# Fitting an antibody to an eL8/eL30/eS12/Gadd45 domain protein

The surface this antibody covers is a stretch of loop flanked by helices, mixing small hydrophobic patches with lysines and aspartates. It belongs to a ribosomal protein eL8/eL30/eS12/Gadd45 domain-containing protein from Lactobacillales. All structures and binding effects described here are computed, not measured.

Target sequence: MVIDQTQKLMNLIGLAMRAGKIITGEELVLKALIAGKLKLVFIASDAGSATTKKLNDKTTYYHVPIHDQLSTEQLTKAIGRPRKIIGINDAGFAKGMVKLM

Starting antibody Fv: VH: QVQLVESGGGVVRPGRSLRLSCAASGFDLGLFGMNWVRQAPGKGLEWVAYISPSGRDIYYRDSVKGRFTISRDDSKNTLYLQMNSLRTEDTAVYYCARDQQFWYSDGSYIRFLLVWGLGTTVTVSS VL: DIVMTQSPLSLSVTPGEPASISCRSSQSLLDSRGKNLLDWYLQKPGHSPQLLIYLVSNRASGVPDRFSGSGSGTEYTLKISRVEAEDVGVYYCMQGLDDTYTFGQGTKLEIK

Predicted complex (target, then binder):
Amino acid sequence: MVIDQTQKLMNLIGLAMRAGKIITGEELVLKALIAGKLKLVFIASDAGSATTKKLNDKTTYYHVPIHDQLSTEQLTKAIGRPRKIIGINDAGFAKGMVKLM
Amino acid sequence: QVQLVESGGGVVRPGRSLRLSCAASGFDLGLFGMNWVRQAPGKGLEWVAYISPSGRDIYYRDSVKGRFTISRDDSKNTLYLQMNSLRTEDTAVYYCARDQQFWYSDGSYIRFLLVWGLGTTVTVSS
Amino acid sequence: DIVMTQSPLSLSVTPGEPASISCRSSQSLLDSRGKNLLDWYLQKPGHSPQLLIYLVSNRASGVPDRFSGSGSGTEYTLKISRVEAEDVGVYYCMQGLDDTYTFGQGTKLEIK
Repeated sequence: MVIDQTQKLMNLIGLAMRAGKIITGEELVLKALIAGKLKLVFIASDAGSATTKKLNDKTTYYHVPIHDQLSTEQLTKAIGRPRKIIGINDAGFAKGMVKLM
Repeated sequence: QVQLVESGGGVVRPGRSLRLSCAASGFDLGLFGMNWVRQAPGKGLEWVAYISPSGRDIYYRDSVKGRFTISRDDSKNTLYLQMNSLRTEDTAVYYCARDQQFWYSDGSYIRFLLVWGLGTTVTVSS
Repeated sequence: DIVMTQSPLSLSVTPGEPASISCRSSQSLLDSRGKNLLDWYLQKPGHSPQLLIYLVSNRASGVPDRFSGSGSGTEYTLKISRVEAEDVGVYYCMQGLDDTYTFGQGTKLEIK
């Protein structure tokens, strides 16, 4: 992902959060993923290895793409609260985000 | 319930064209990178072409570059391969295959072919 | 292109016996994050290929634990601890490091 597009991605994540299209936190993201409600997952680039492996395995199993280019600090800034893991439950937002990657 | 189904294969003479389609169901095509992989009769797997989710990155194997065009129409959830100037060595079963993609902070990503279609047969013979 | 070389190209195994397939790459498959981008696929007779193992050692969903993968850099191995009749088919390694995927030649596994 090019640097000039990172801020655009963070802005779009913020818009999705305001629109109610984001699930936050490991437990809720995993539940939504298993339920087939997620289109895209973000995991912080600085998340722990065990957490990262769990999310990679689950997203692979449930056919959902995962993105790890944003730090915890960047995700926090984008959604307005500290989170290492978020899920996008709207196809339109997810496709728009993928185009910025 | 994810599925890929190819169509458009057939028997043609060298120099002719075919267009292959790959219909996706159970997932949004626009979220994933897509590939074509072929297998000549009695031979191994050979990657043919890739298109990124955004459509900005497109790669071909050298032997098809300039003759084949990979494309996607995400509104129809369909991947295409336009094959022009076909040669006998293009005879194969053609599979579409979907990446599972993980993006890294340095712009690299992990790709492996998680979902495969059933294949469609292209025969190029005189 | 990264060349992938499998060995052996064919093997015949008595049921219940182990099998080992090696895959060598012309350059290291280690990416910038320390991951070796090597996958294994199985194509059973008359079927499409299916993912067997991703990122060297991770079994795909539904793959029995008698399958294991190992290796790093330029050398990788797929092992089957006890071959069963359902394991017949052609095994392919594949590198995912560069812009083009490259498969090994395939290793045909048969029951003796």

Residues are numbered sequentially along each chain, and the antibody's are marked heavy or light.

## 1. Heavy F32Y

Problem: What does heavy F32Y do in CDR-H1?

Solution: It scores far below the starting design. Heavy F32 rests against target H63 and P65, whereas the mutant cannot be placed reliably. The site may have no room for an added hydroxyl.

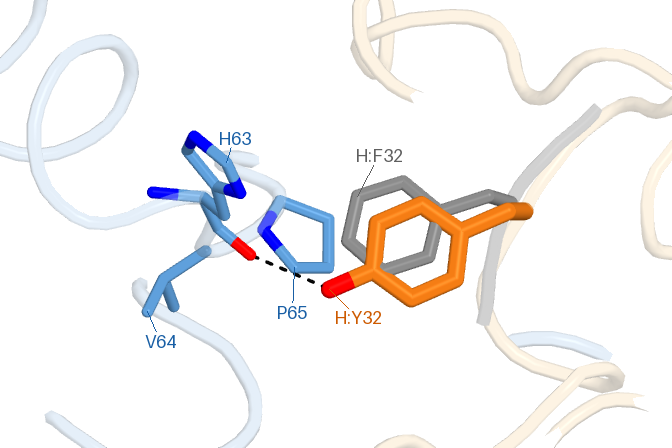
Heavy F32Y near target H63, V64 and P65, with the old side chain gray, the new one orange and target residues blue. Only one of the repeated predictions is pictured each time, with dashes for its possible hydrogen bonds; only those that persist from model to model count as bonds in the text.

## 2. Heavy S54R, light N58Q and light S61R

Problem: How does heavy S54R in CDR-H2 fare with light N58Q and S61R in CDR-L2?

Solution: Computed binding goes down. Originally, heavy S54 meets target K99, light N58 grazes target K53, and light S61 lies against target Y61. The mutant's pose is uncertain, and no single mutation can be blamed.

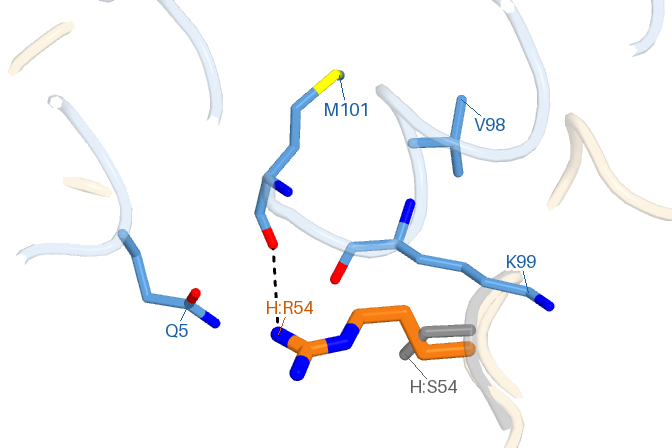
Heavy S54R near target Q5, V98, K99 and M101.

## 3. Heavy S54D

Problem: What about heavy S54D alone?

Solution: The calculation strongly disfavors it. An aspartate might be expected to pair with target K99, the serine's neighbor, but no dependable complex emerges. The contacts do not explain why.

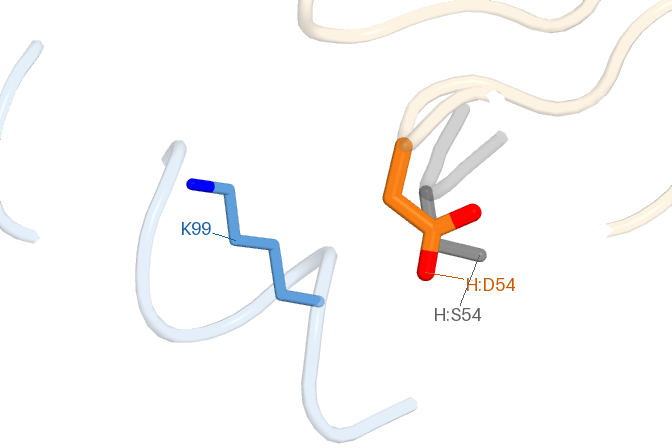
Heavy S54D beside target K99.

## 4. Heavy W103L and Y104R

Problem: What follows from heavy W103L and Y104R in CDR-H3?

Solution: The mutant scores above the start, and both mutations are carried forward. Heavy W103 covers target I66, H67, Q69 and M101, and both original aromatics hydrogen-bond to target D68 through their backbones. Afterward, heavy L103 has no lasting contact, heavy R104 leans on target Q69, and heavy D28 loses its salt bridge to target K39. This sparser interface leaves the gain unexplained.

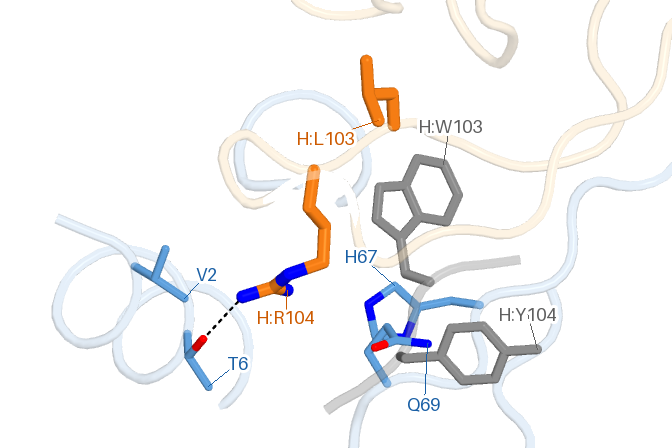
Heavy W103L and Y104R near target V2, T6, H67 and Q69, with the old binder laid onto the new pose.

## 5. Heavy Q101N, heavy S108D and light R33L

Problem: How do heavy Q101N and S108D in CDR-H3 combine with light R33L in CDR-L1?

Solution: Together they are predicted to be harmful. Where heavy Q101 only brushes target I66, the asparagine hydrogen-bonds to target T59, T60 and the backbones of V64 and I66. Heavy position 108 stays unengaged. However, light R33L removes a salt bridge to target D68, a loss that may outweigh the new bonds.

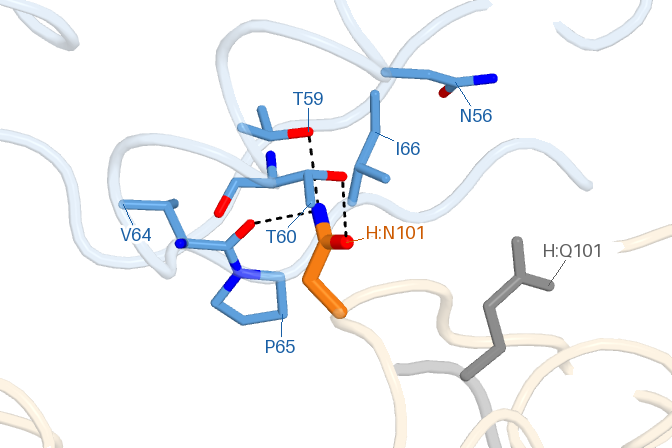
Heavy Q101N near target T59, T60, V64 and I66, with the old binder laid onto the new pose.

## 6. Heavy F32S and L114V

Problem: What happens with heavy F32S in CDR-H1 and L114V in CDR-H3?

Solution: The mutant is inferior by the score. Serine gives up the ring's contact with target P65, while valine keeps target H63 but no longer reaches T60. Heavy R98 also shifts its hydrogen bond to the backbone of target H63. Reduced packing at either mutated position could be responsible.

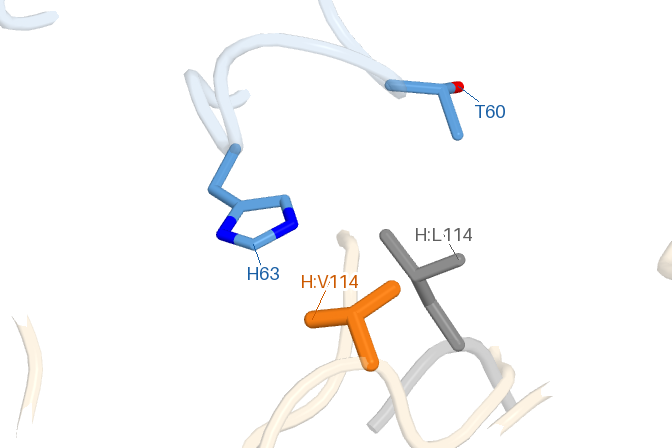
Heavy L114V beside target T60 and H63.

## 7. Light Y54L

Problem: How does the framework mutation light Y54L fare?

Solution: Computed binding goes down sharply. The tyrosine hydrogen-bonds to target D57, which a leucine side chain cannot do. Light N58 and S61 also lose hold of target K53 and Y61, respectively, suggesting that the tyrosine helps seat the light chain on this helix.

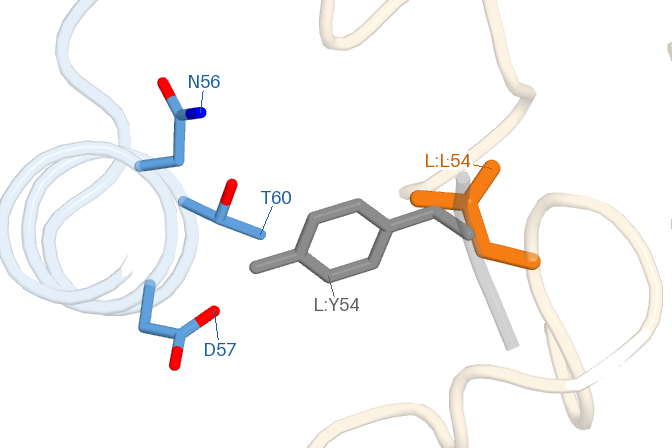
Light Y54L near target N56, D57 and T60.

## 8. Heavy L31A

Problem: What is the effect of heavy L31A in CDR-H1?

Solution: It is predicted to be very harmful. The leucine nestles among target K39, A94, K95 and V98, and the alanine mutant has no trustworthy pose. A methyl group is probably too small for this patch, whose hydrophobic surface includes the lysines' carbon chains.

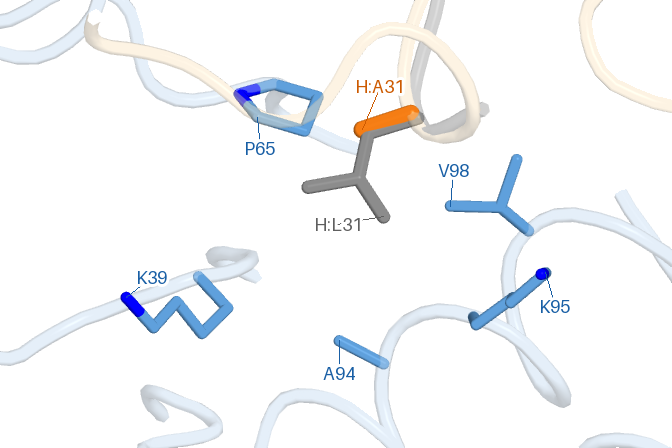
Heavy L31A among target K39, P65, A94, K95 and V98.

## 9. Heavy L114A

Problem: What does heavy L114A change in CDR-H3?

Solution: The mutant scores below the best design so far. Leucine spans target T60 and H63, and alanine holds neither steadily. As with the earlier valine, lost reach is a plausible cause.

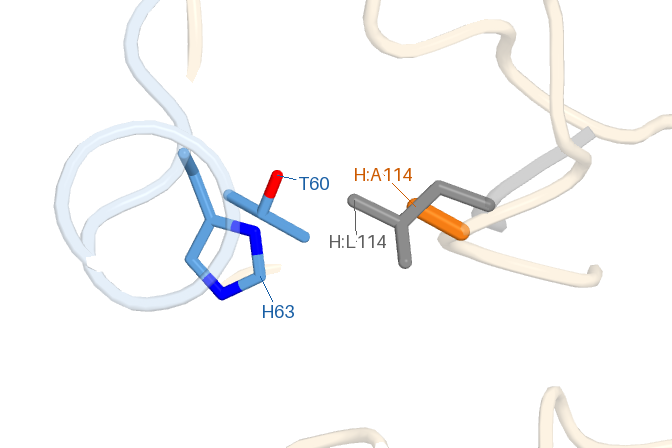
Heavy L114A beside target T60 and H63.

## 10. Heavy D106S

Problem: What comes of heavy D106S in CDR-H3?

Solution: It is favored by the calculation and joins heavy W103L and Y104R in the best design so far. The aspartate has no stable partner on the target, and the serine merely skims target Q69. Removing a charge may help the loop settle, though the contacts reveal little.

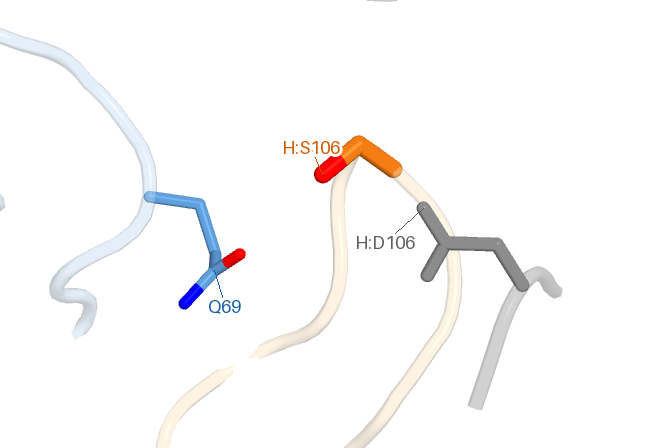
Heavy D106S near target Q69, with the old binder laid onto the new pose.

## 11. Heavy F102Y and R104N

Problem: How does CDR-H3 respond to heavy F102Y and R104N?

Solution: The calculation disfavors the pair. Heavy F102 sits against target N56 and I66, but tyrosine keeps only a faint touch on I66. Heavy position 104 makes marginal contacts with either side chain. The lost ring packing may matter, although its effect is not isolated.

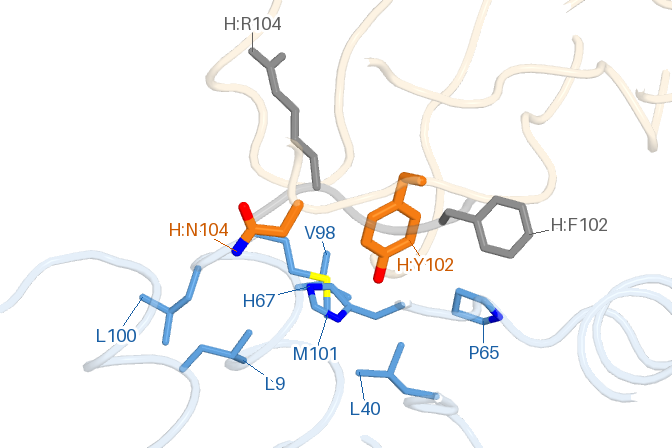
Heavy F102Y and R104N with target residues including P65, H67 and M101.

## 12. Heavy S105L

Problem: What does heavy S105L do in the same loop?

Solution: Computed binding stays about level, and the mutation is not kept. A hydrogen bond to target H67 gives way to packing against target T6, L9 and M101, apparently an even trade.

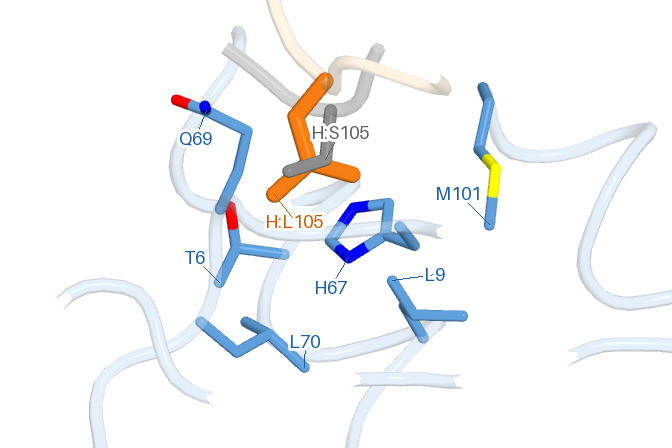
Heavy S105L near target T6, L9, H67 and M101.

## 13. Heavy S54W

Problem: How does heavy S54W fare in CDR-H2?

Solution: It is predicted to be harmless but no real help, so serine stays. Tryptophan retains the contact with target K99, lies against target K95 and hydrogen-bonds to that residue's backbone. The position evidently accepts bulk, yet extra contacts need not improve a design.

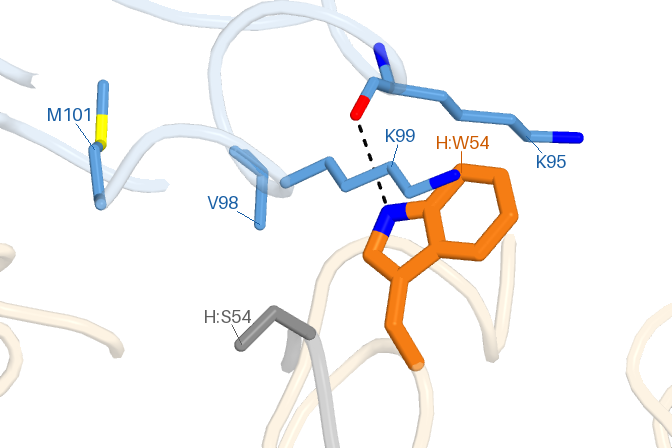
Heavy S54W near target K95, V98, K99 and M101.

## 14. Heavy F102Q and S105G

Problem: What results from heavy F102Q and S105G in CDR-H3?

Solution: The mutant roughly ties the best design so far and is not adopted. Glutamine loses the ring's packing against target N56 and I66, and glycine loses the hydrogen bond to target H67. Those contacts may be dispensable, or their loss may be offset by a freer loop.

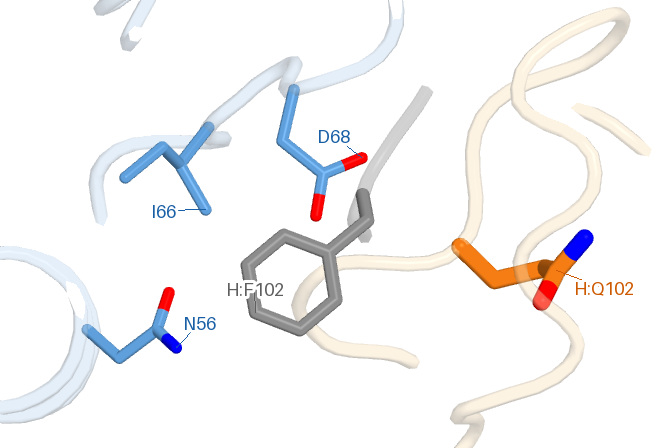
Heavy F102Q near target N56, I66 and D68.

## 15. Heavy Q101G, F102Q and S105G

Problem: What if heavy Q101G accompanies F102Q and S105G?

Solution: Computed binding goes up sharply, and all three are kept. Heavy Q101 only grazes target P65 and I66, whereas glycine forms a backbone-to-backbone hydrogen bond with I66. Heavy Q102 now rests on target I66 too, and heavy F32 regains target H63. Only heavy Q101G separates this mutant from the previous one, so it earns the credit in this setting. Glycine probably lets the two backbones approach more closely.

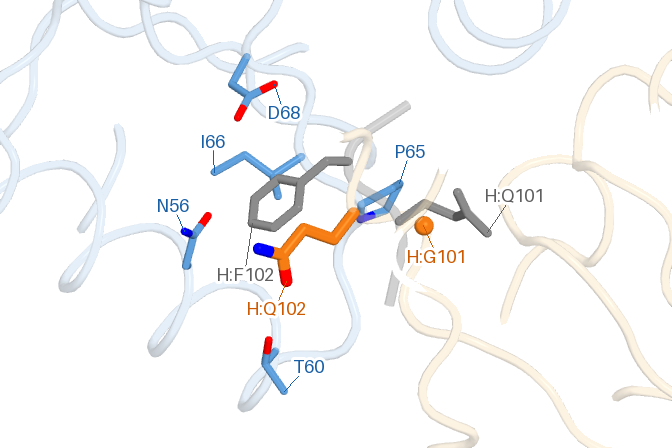
Heavy F102Q and Q101G near target N56, T60, P65, I66 and D68.

## The final design and what the target wants

The best design overall is mutant 15, which carries heavy Q101G, F102Q, W103L, Y104R, S105G and D106S with an unchanged light chain. It scores far above the start, and its interface is predicted with confidence.

Final sequence: VH: QVQLVESGGGVVRPGRSLRLSCAASGFDLGLFGMNWVRQAPGKGLEWVAYISPSGRDIYYRDSVKGRFTISRDDSKNTLYLQMNSLRTEDTAVYYCARDQGQLRGSGSYIRFLLVWGLGTTVTVSS VL: DIVMTQSPLSLSVTPGEPASISCRSSQSLLDSRGKNLLDWYLQKPGHSPQLLIYLVSNRASGVPDRFSGSGSGTEYTLKISRVEAEDVGVYYCMQGLDDTYTFGQGTKLEIK

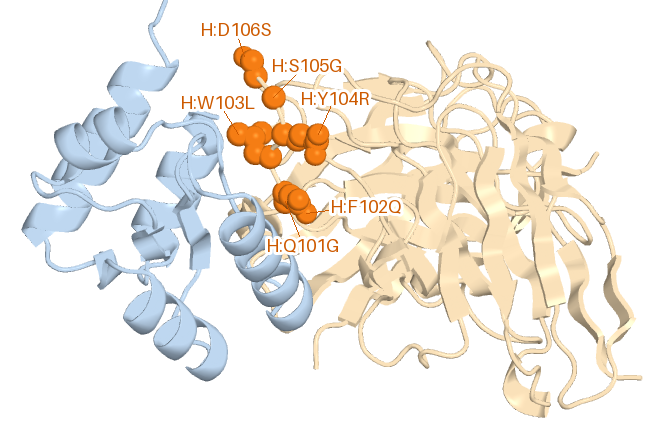
The final complex, with the target pale blue, the binder pale orange and side chains that differ from the start as orange spheres.

The predictions favor a CDR-H3 that pairs its backbone with the target's loop, as heavy G101 and L103 do at target I66. Glycine suits heavy position 101, at least alongside Q102 and G105, and serine is preferred to aspartate at heavy position 106.

Around that loop, they favor hydrophobic side chains large enough to reach their partners: heavy L31 on target K39, A94, K95 and V98, heavy F32 on target H63 and P65, and heavy L114 on target T60 and H63. Tyrosine suits light position 54, which bonds to target D57 initially and lies against target T60 in the final model. Salt bridges complete that model, joining heavy D28 to target K39 and K95, heavy D74 to target K99, and light R33 to target D68, though none is tested alone.

The calculations argue against alanine at heavy 31 or 114, tyrosine at heavy 32, aspartate at heavy 54 and leucine at light 54. They also show no clear gain from the added bulk of heavy S54W or S105L.